Client: The target is a GCN5-related N-acetyltransferase from Bacteroidota, or possibly one domain of it: MIRPITEDDIPQLFELILDLAEDHHQQMWVTSCPENLISAYRNGKFGAIIAIEEGVPIGYLSYTWNFSIWSGEEFMNLDDLYVVPDYRSKGIGEQLMKEAQRQCQLRNVKRMRWEVQTDNYKAIQFYQRLGATMYNKGIFRWTW

The starting nanobody, numbered sequentially along its chain, is: EVQLVESGGGLVQAGGSLRLSCVASGINANLLSAAWYRQPPGNERDWVATIVRDRTLYADSVKGRFTVSRDNAKNTLYLQMNSLEPEDTATYYCWDKANRIWGQGTLVTVSS

Predicted starting complex, target first:
């Protein structure tokens, strides 16, 4: 089953976030907690779509709604797309992307944007099969 | 092969407490990432609590009343259930996330 989250899903969404981080050996970078995410969700700071099989969370897609002052229009920015290893290659990733597109349609949003590591050839091919176009840009981070 | 055996279920009056246990056995058996689920009579299986290494997560319906914990030396997952309500009546299942294996379940009945 694939659907937008409700607030009650956030602890299990967090479980999937930890699974993604562990797969990339980035567990130490997850400094949030369910309470942080519940607060952010209530304030409209992010959305997510969850995949559940027989009551068990198996994947998710997370996003934010952004605004372009050049076009005067909103767009969806995707952050994560994750499916647990045992459920990969079963179309779950495509179903998550299509549900994100449906959420855009319901909001009258016509554009989605996201990032991918340039050496992640499987992900790039998957996105291109969906009809997405890749553009190259640098990302800067400034912290203090 | 990994096997999970739950125990500690039974009949309890509303407001009471129970402690469930889930013992993992077999080669590569551990409960570093494990969960409790429950299936109320005639209903679907619902998530209760998860432990992922040193983090714990709870469903809203049990938060503050239930505590999940693990004893690594005994390969045992626990669920301490306090302030039990009739709505907590269910068969409780242990889930080994790494091996994706269910236990056989232990029945908890909470009488009014």

Consultant: Every structure and binding outcome here is computed, and none is measured.

Client: In the binder's CDR3, Lys97 forms salt bridges with target Glu15 and Asp19, and Arg100 with Asp86. Would a mutant changing lysine 97 to tyrosine and arginine 100 to histidine bind the target better or worse than the starting design?

Consultant: Neither; the prediction is about the same. The binder docks differently, with Tyr97 against target Asp9 and Gln12, and His100 hydrogen bonding to Arg3. These contacts may offset the lost salt bridges. The starting design remains the baseline.

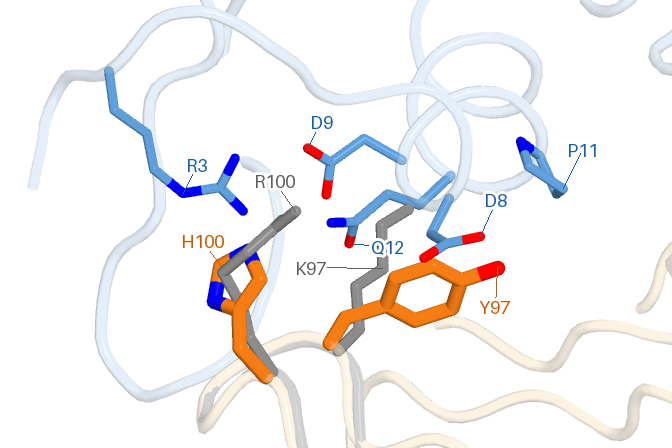
Lysine 97 to tyrosine and arginine 100 to histidine by target Arg3, Asp9 and Gln12, with the old binder overlaid on the new pose (old side chains gray, new orange, target blue). Only one of the repeated predictions is pictured each time, with dashes for its possible hydrogen bonds; the text goes by what most predictions agree on, which may be fewer bonds.

Client: Binder Ser33, in CDR1, has no consistent target contact. Does serine 33 to lysine make the binder less effective?

Consultant: No, it is predicted to be more effective. Lys33 forms a salt bridge with target Glu22, probably because it has the reach and positive charge that serine lacks. Binder Trp95 also gains contact with target Val56. This becomes the baseline.

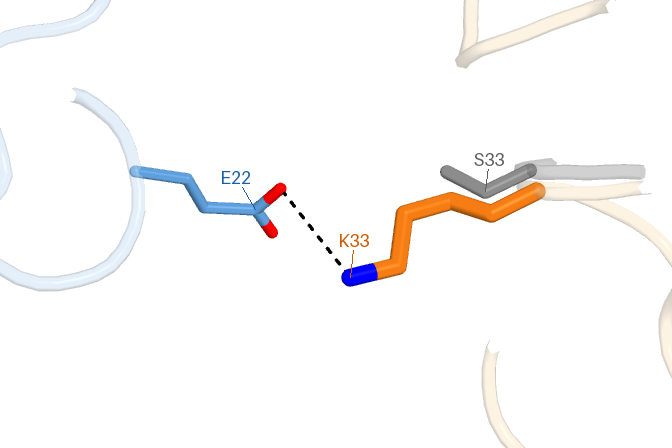
Serine 33 to lysine, with target Glu22.

Client: Is lysine 97 to histidine, at the residue pairing with target Glu15 and Asp19, an improvement?

Consultant: No, it is a large predicted step backward, with no reliable docking. Histidine is shorter and mostly neutral, so it probably cannot maintain those salt bridges.

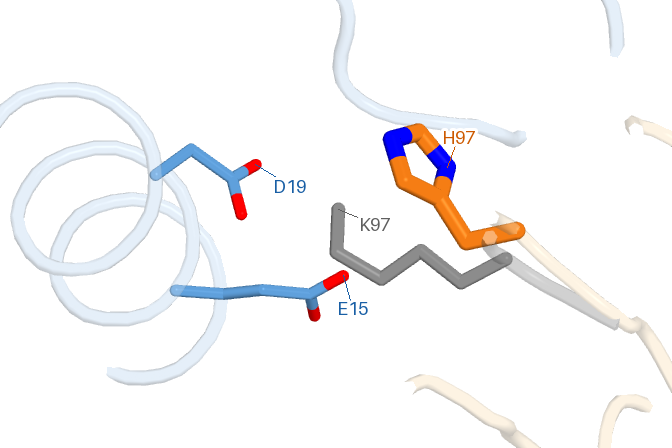
Lysine 97 to histidine, overlaid on the earlier pose, with target Glu15 and Asp19.

Client: Binder Leu57, in CDR2, rests against target Phe14, Glu15 and Pro34. Would the leucine 57 to phenylalanine mutant bind better or worse?

Consultant: Worse, in the prediction. Phe57 touches the same residues, but binder Lys97 loses target Glu15, and binder Arg55 loses its hydrogen bond to the backbone of target Val30. The bulkier ring may nudge the surrounding interface out of place.

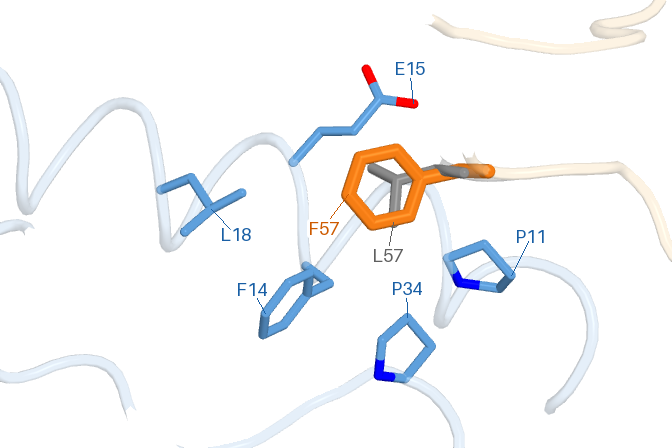
Leucine 57 to phenylalanine, with target Phe14, Glu15 and Pro34.

Client: Binder Tyr58, also in CDR2, only grazes target Pro11. Does tyrosine 58 to lysine weaken the binder?

Consultant: No, it is expected to be about equally effective. Lys58 also just brushes Pro11, so this side chain seems to contribute little. The baseline stays.

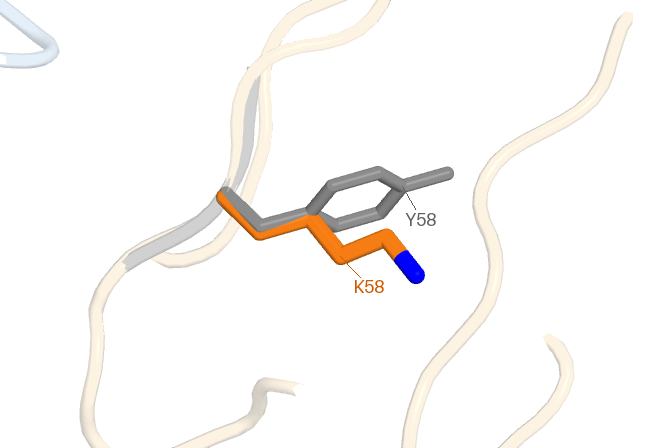
Tyrosine 58 to lysine, with no target residue near enough to draw.

Client: Binder Thr50, in CDR2, lies against target Glu15 and hydrogen bonds to it. Is threonine 50 to tyrosine an improvement?

Consultant: No, predicted binding is far worse, and no convincing complex emerges. Tyrosine keeps a hydroxyl, but carries it on a large ring that probably cannot fit so close to the target helix.

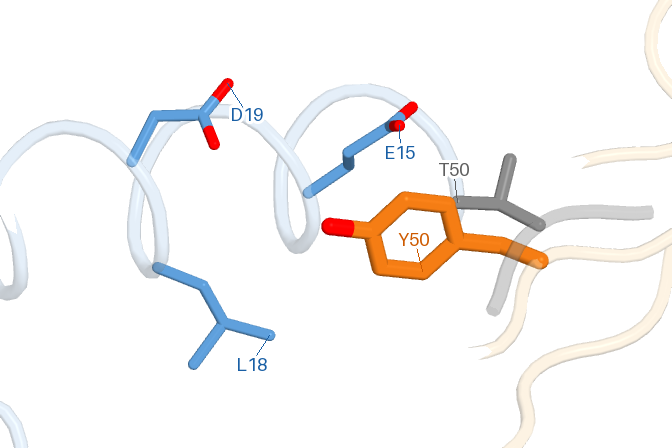
Threonine 50 to tyrosine, with target Glu15, Leu18 and Asp19.

Client: Binder Arg55, in CDR2, touches target Phe14 and Leu18 and hydrogen bonds to the backbone of Val30 and Ser32. Would a mutant with arginine 55 to lysine, plus lysine 97 to glutamate opposite target Glu15 and Asp19, bind better or worse?

Consultant: Far worse by prediction, with no dependable pose. Glu97 would plausibly repel its acidic neighbors, and lysine lacks arginine's broad, flat tip. This mutant cannot separate the two effects.

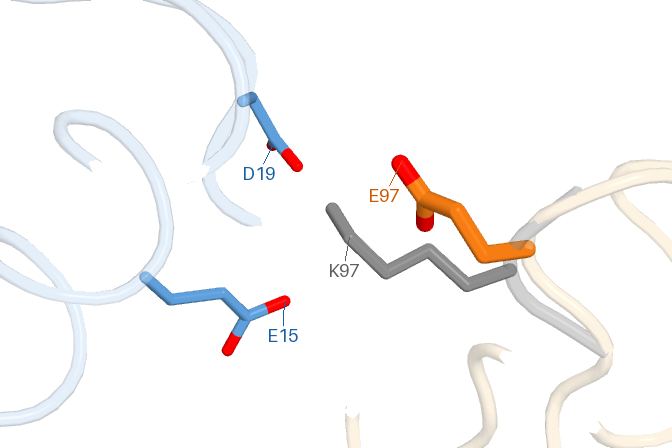
Lysine 97 to glutamate, overlaid on the earlier pose, with target Glu15 and Asp19.

Client: Does threonine 50 to glutamine, at the binder's hydrogen bond to target Glu15, make it less effective?

Consultant: Yes, it is modelled as much less effective, and its placement becomes uncertain. Glutamine can hydrogen bond too, so its extra length is the likelier problem. As with tyrosine, space seems tight.

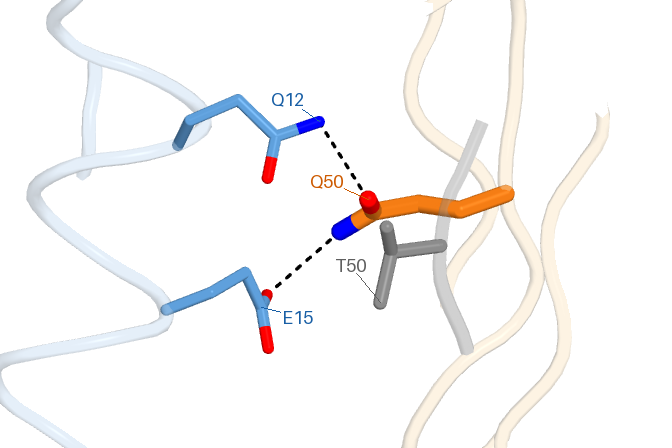
Threonine 50 to glutamine, with target Gln12 and Glu15.

Client: Binder Trp95, in CDR3, sits against target Val56. Is tryptophan 95 to threonine an improvement?

Consultant: No, it is a large computed setback, without a trustworthy pose. Threonine probably leaves a gap where the ring covered the nonpolar valine. The ring may also support the binder's own loop.

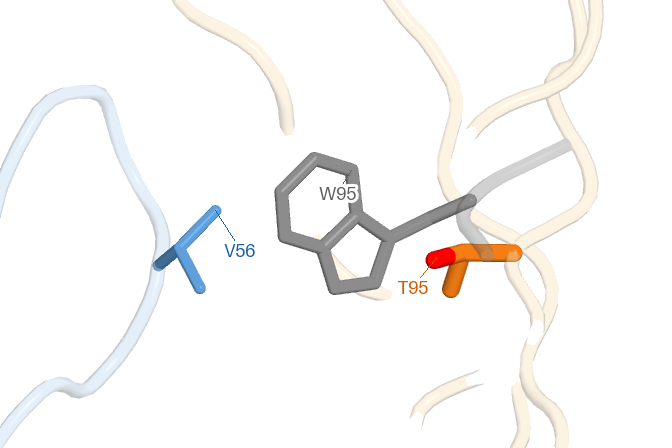
Tryptophan 95 to threonine, with target Val56.

Client: Binder Arg55 contacts target Phe14, Leu18 and the backbone of Val30 and Ser32. Would the arginine 55 to tryptophan mutant bind better or worse?

Consultant: Better, the prediction says. Trp55 lies against target Phe14, Leu18, Cys33 and Pro34. The backbone hydrogen bonds go, as do salt bridges from binder Arg53 to target Glu22 and binder Lys63 to target Glu35, and Lys97 packs less closely on target Glu15. Covering this nonpolar patch with a broad ring apparently outweighs those losses. This is the new baseline, keeping Lys33.

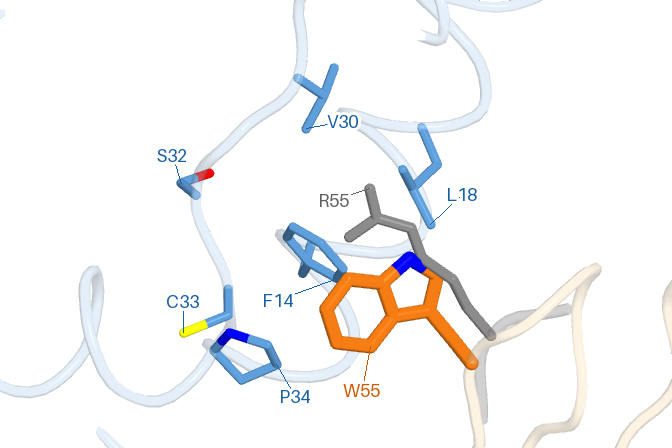
Arginine 55 to tryptophan, with target Phe14, Leu18, Cys33 and Pro34.

Client: Binder Leu57 now touches target Phe14 and Glu15, while binder Tyr58 skims target Pro11. Do leucine 57 to tyrosine and tyrosine 58 to phenylalanine together make it less effective?

Consultant: Yes, far less in the prediction, which finds no reliable arrangement. Crowding at position 57 is plausible given the phenylalanine result, but this pair alone cannot assign the cause.

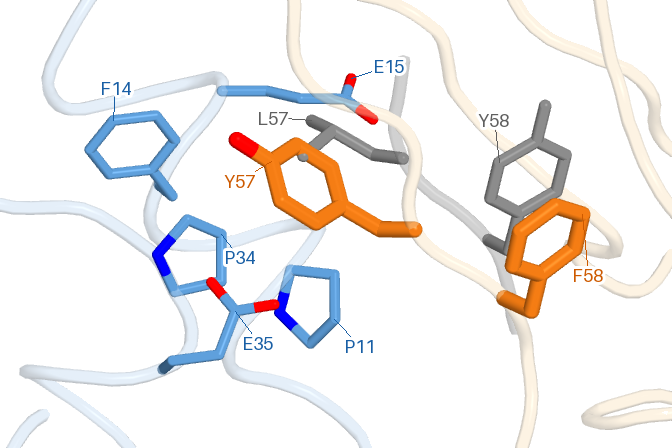
Leucine 57 to tyrosine and tyrosine 58 to phenylalanine, with target Pro11, Phe14, Glu15 and Pro34.

Client: Is leucine 57 to tyrosine by itself, against target Phe14 and Glu15, an improvement?

Consultant: No, it is another large predicted step backward, with uncertain docking. This substitution is therefore enough to account for the pair's result. The site seems too confined for an aromatic ring, especially one carrying a hydroxyl.

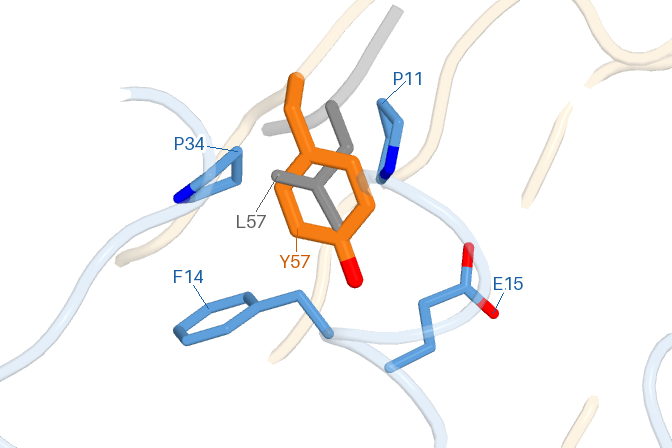
Leucine 57 to tyrosine, with target Phe14, Glu15 and Pro34.

Client: Binder Lys97 still pairs with target Glu15 and Asp19. Would the lysine 97 to arginine mutant bind better or worse?

Consultant: Neither; predicted binding is about the same. Arg97 keeps those salt bridges and leans on Glu15, while contact with target Leu18 passes from binder Trp55 to Val52. Either long, positive side chain seems to serve. The baseline keeps lysine.

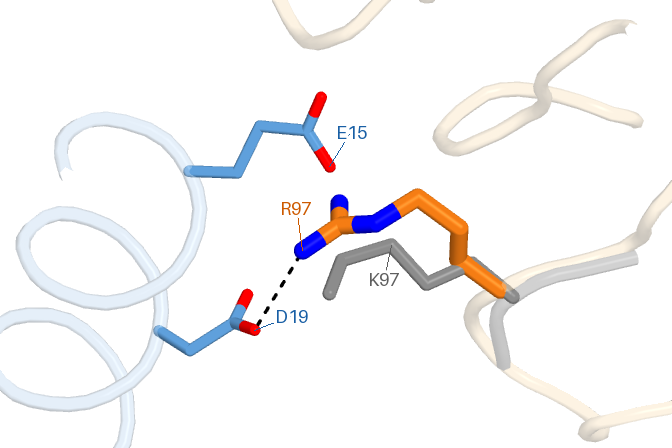
Lysine 97 to arginine, with target Glu15 and Asp19.

Client: Does leucine 57 to proline, where the binder meets target Phe14 and Glu15, make it less effective?

Consultant: Yes, it is expected to be much less effective, and no credible pose appears. Proline has less reach and no backbone amide hydrogen, so it may both lose the packing and distort CDR2.

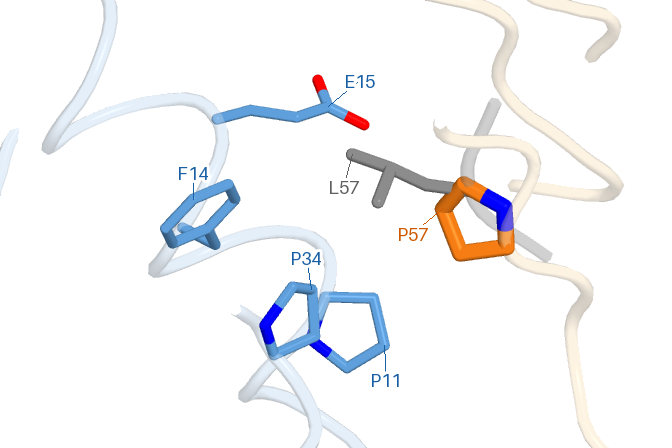
Leucine 57 to proline, with target Phe14, Glu15 and Pro34.

Client: Binder Lys33 forms a salt bridge with target Glu22. Is lysine 33 to asparagine an improvement?

Consultant: No, it is a predicted step backward. Like the original serine, Asn33 makes no lasting target contact, which supports the idea that this position needs length and positive charge.

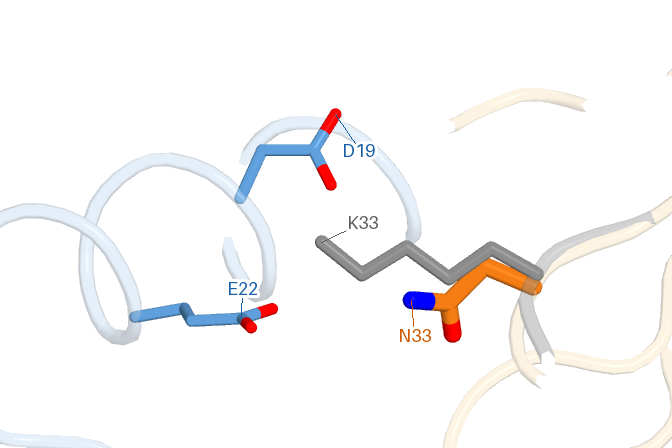
Lysine 33 to asparagine, with target Asp19 and Glu22.

Client: Binder Thr50 touches and hydrogen bonds to target Glu15, and binder Lys97 pairs with target Glu15 and Asp19. Would a mutant combining threonine 50 to serine with lysine 97 to arginine bind better or worse?

Consultant: Better, as modelled. Ser50 keeps the hydrogen bond without pressing on Glu15, and Arg97 keeps the salt bridges. Binder Lys33 now also reaches target Asp19, and binder Val52 replaces Trp55 against target Leu18. Arg97 alone is on par, so the gain seems to need Ser50, by itself or in combination. Losing threonine's methyl group may ease a tight fit. Both substitutions are kept.

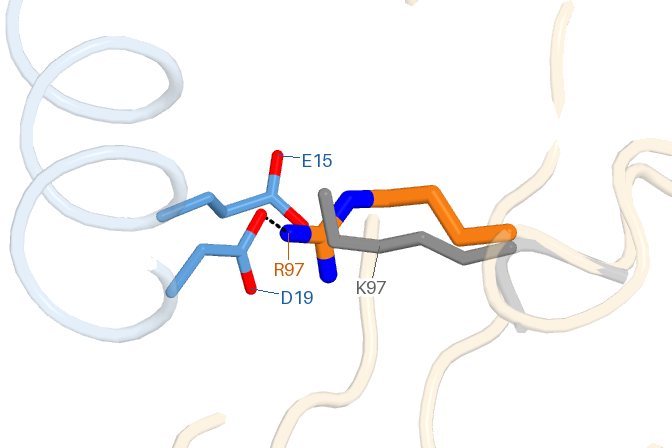
Lysine 97 to arginine, with target Glu15 and Asp19.

Client: Which design comes out best overall?

Consultant: That one, with Lys33, Ser50, Trp55 and Arg97. It is predicted to bind far better than the start, with a confidently modelled interface. Its sequence is: EVQLVESGGGLVQAGGSLRLSCVASGINANLLKAAWYRQPPGNERDWVASIVRDWTLYADSVKGRFTVSRDNAKNTLYLQMNSLEPEDTATYYCWDRANRIWGQGTLVTVSS

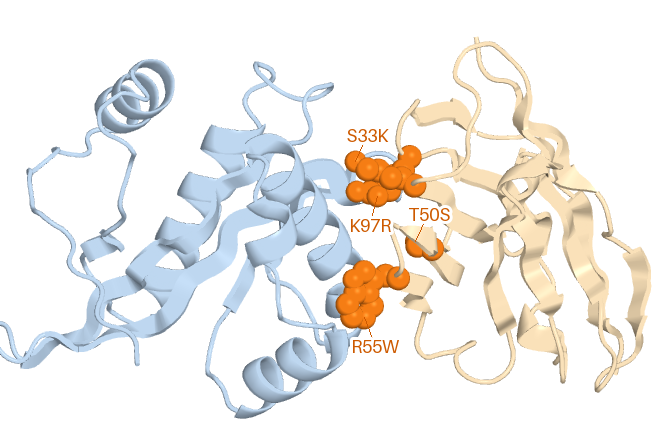
The final complex, with the target pale blue, the binder pale orange and side chains that differ from the start as orange spheres.

Client: What does this target want from a binder?

Consultant: The predictions favor long, positive side chains facing its acidic helix: lysine at binder position 33 for target Asp19 and Glu22, and arginine or lysine at 97 for Glu15 and Asp19. Position 50 suits a small hydroxyl, such as serine's, to hydrogen bond with target Glu15.

They also favor nonpolar cover: tryptophan at 55 over target Phe14, Cys33 and Pro34, leucine at 57 against Pro11, Phe14 and Glu15, and tryptophan at 95 on Val56. Binder Tyr37 and Trp102 also meet target Val56, Trp47 meets Pro11 and Gln12, and Arg100 pairs with Asp86, though none of these is tested singly.

In this pose, the predictions argue against longer or bulkier residues at 50, aromatics or proline at 57, shrinking Trp95, and giving up the positive charge at 33 or 97.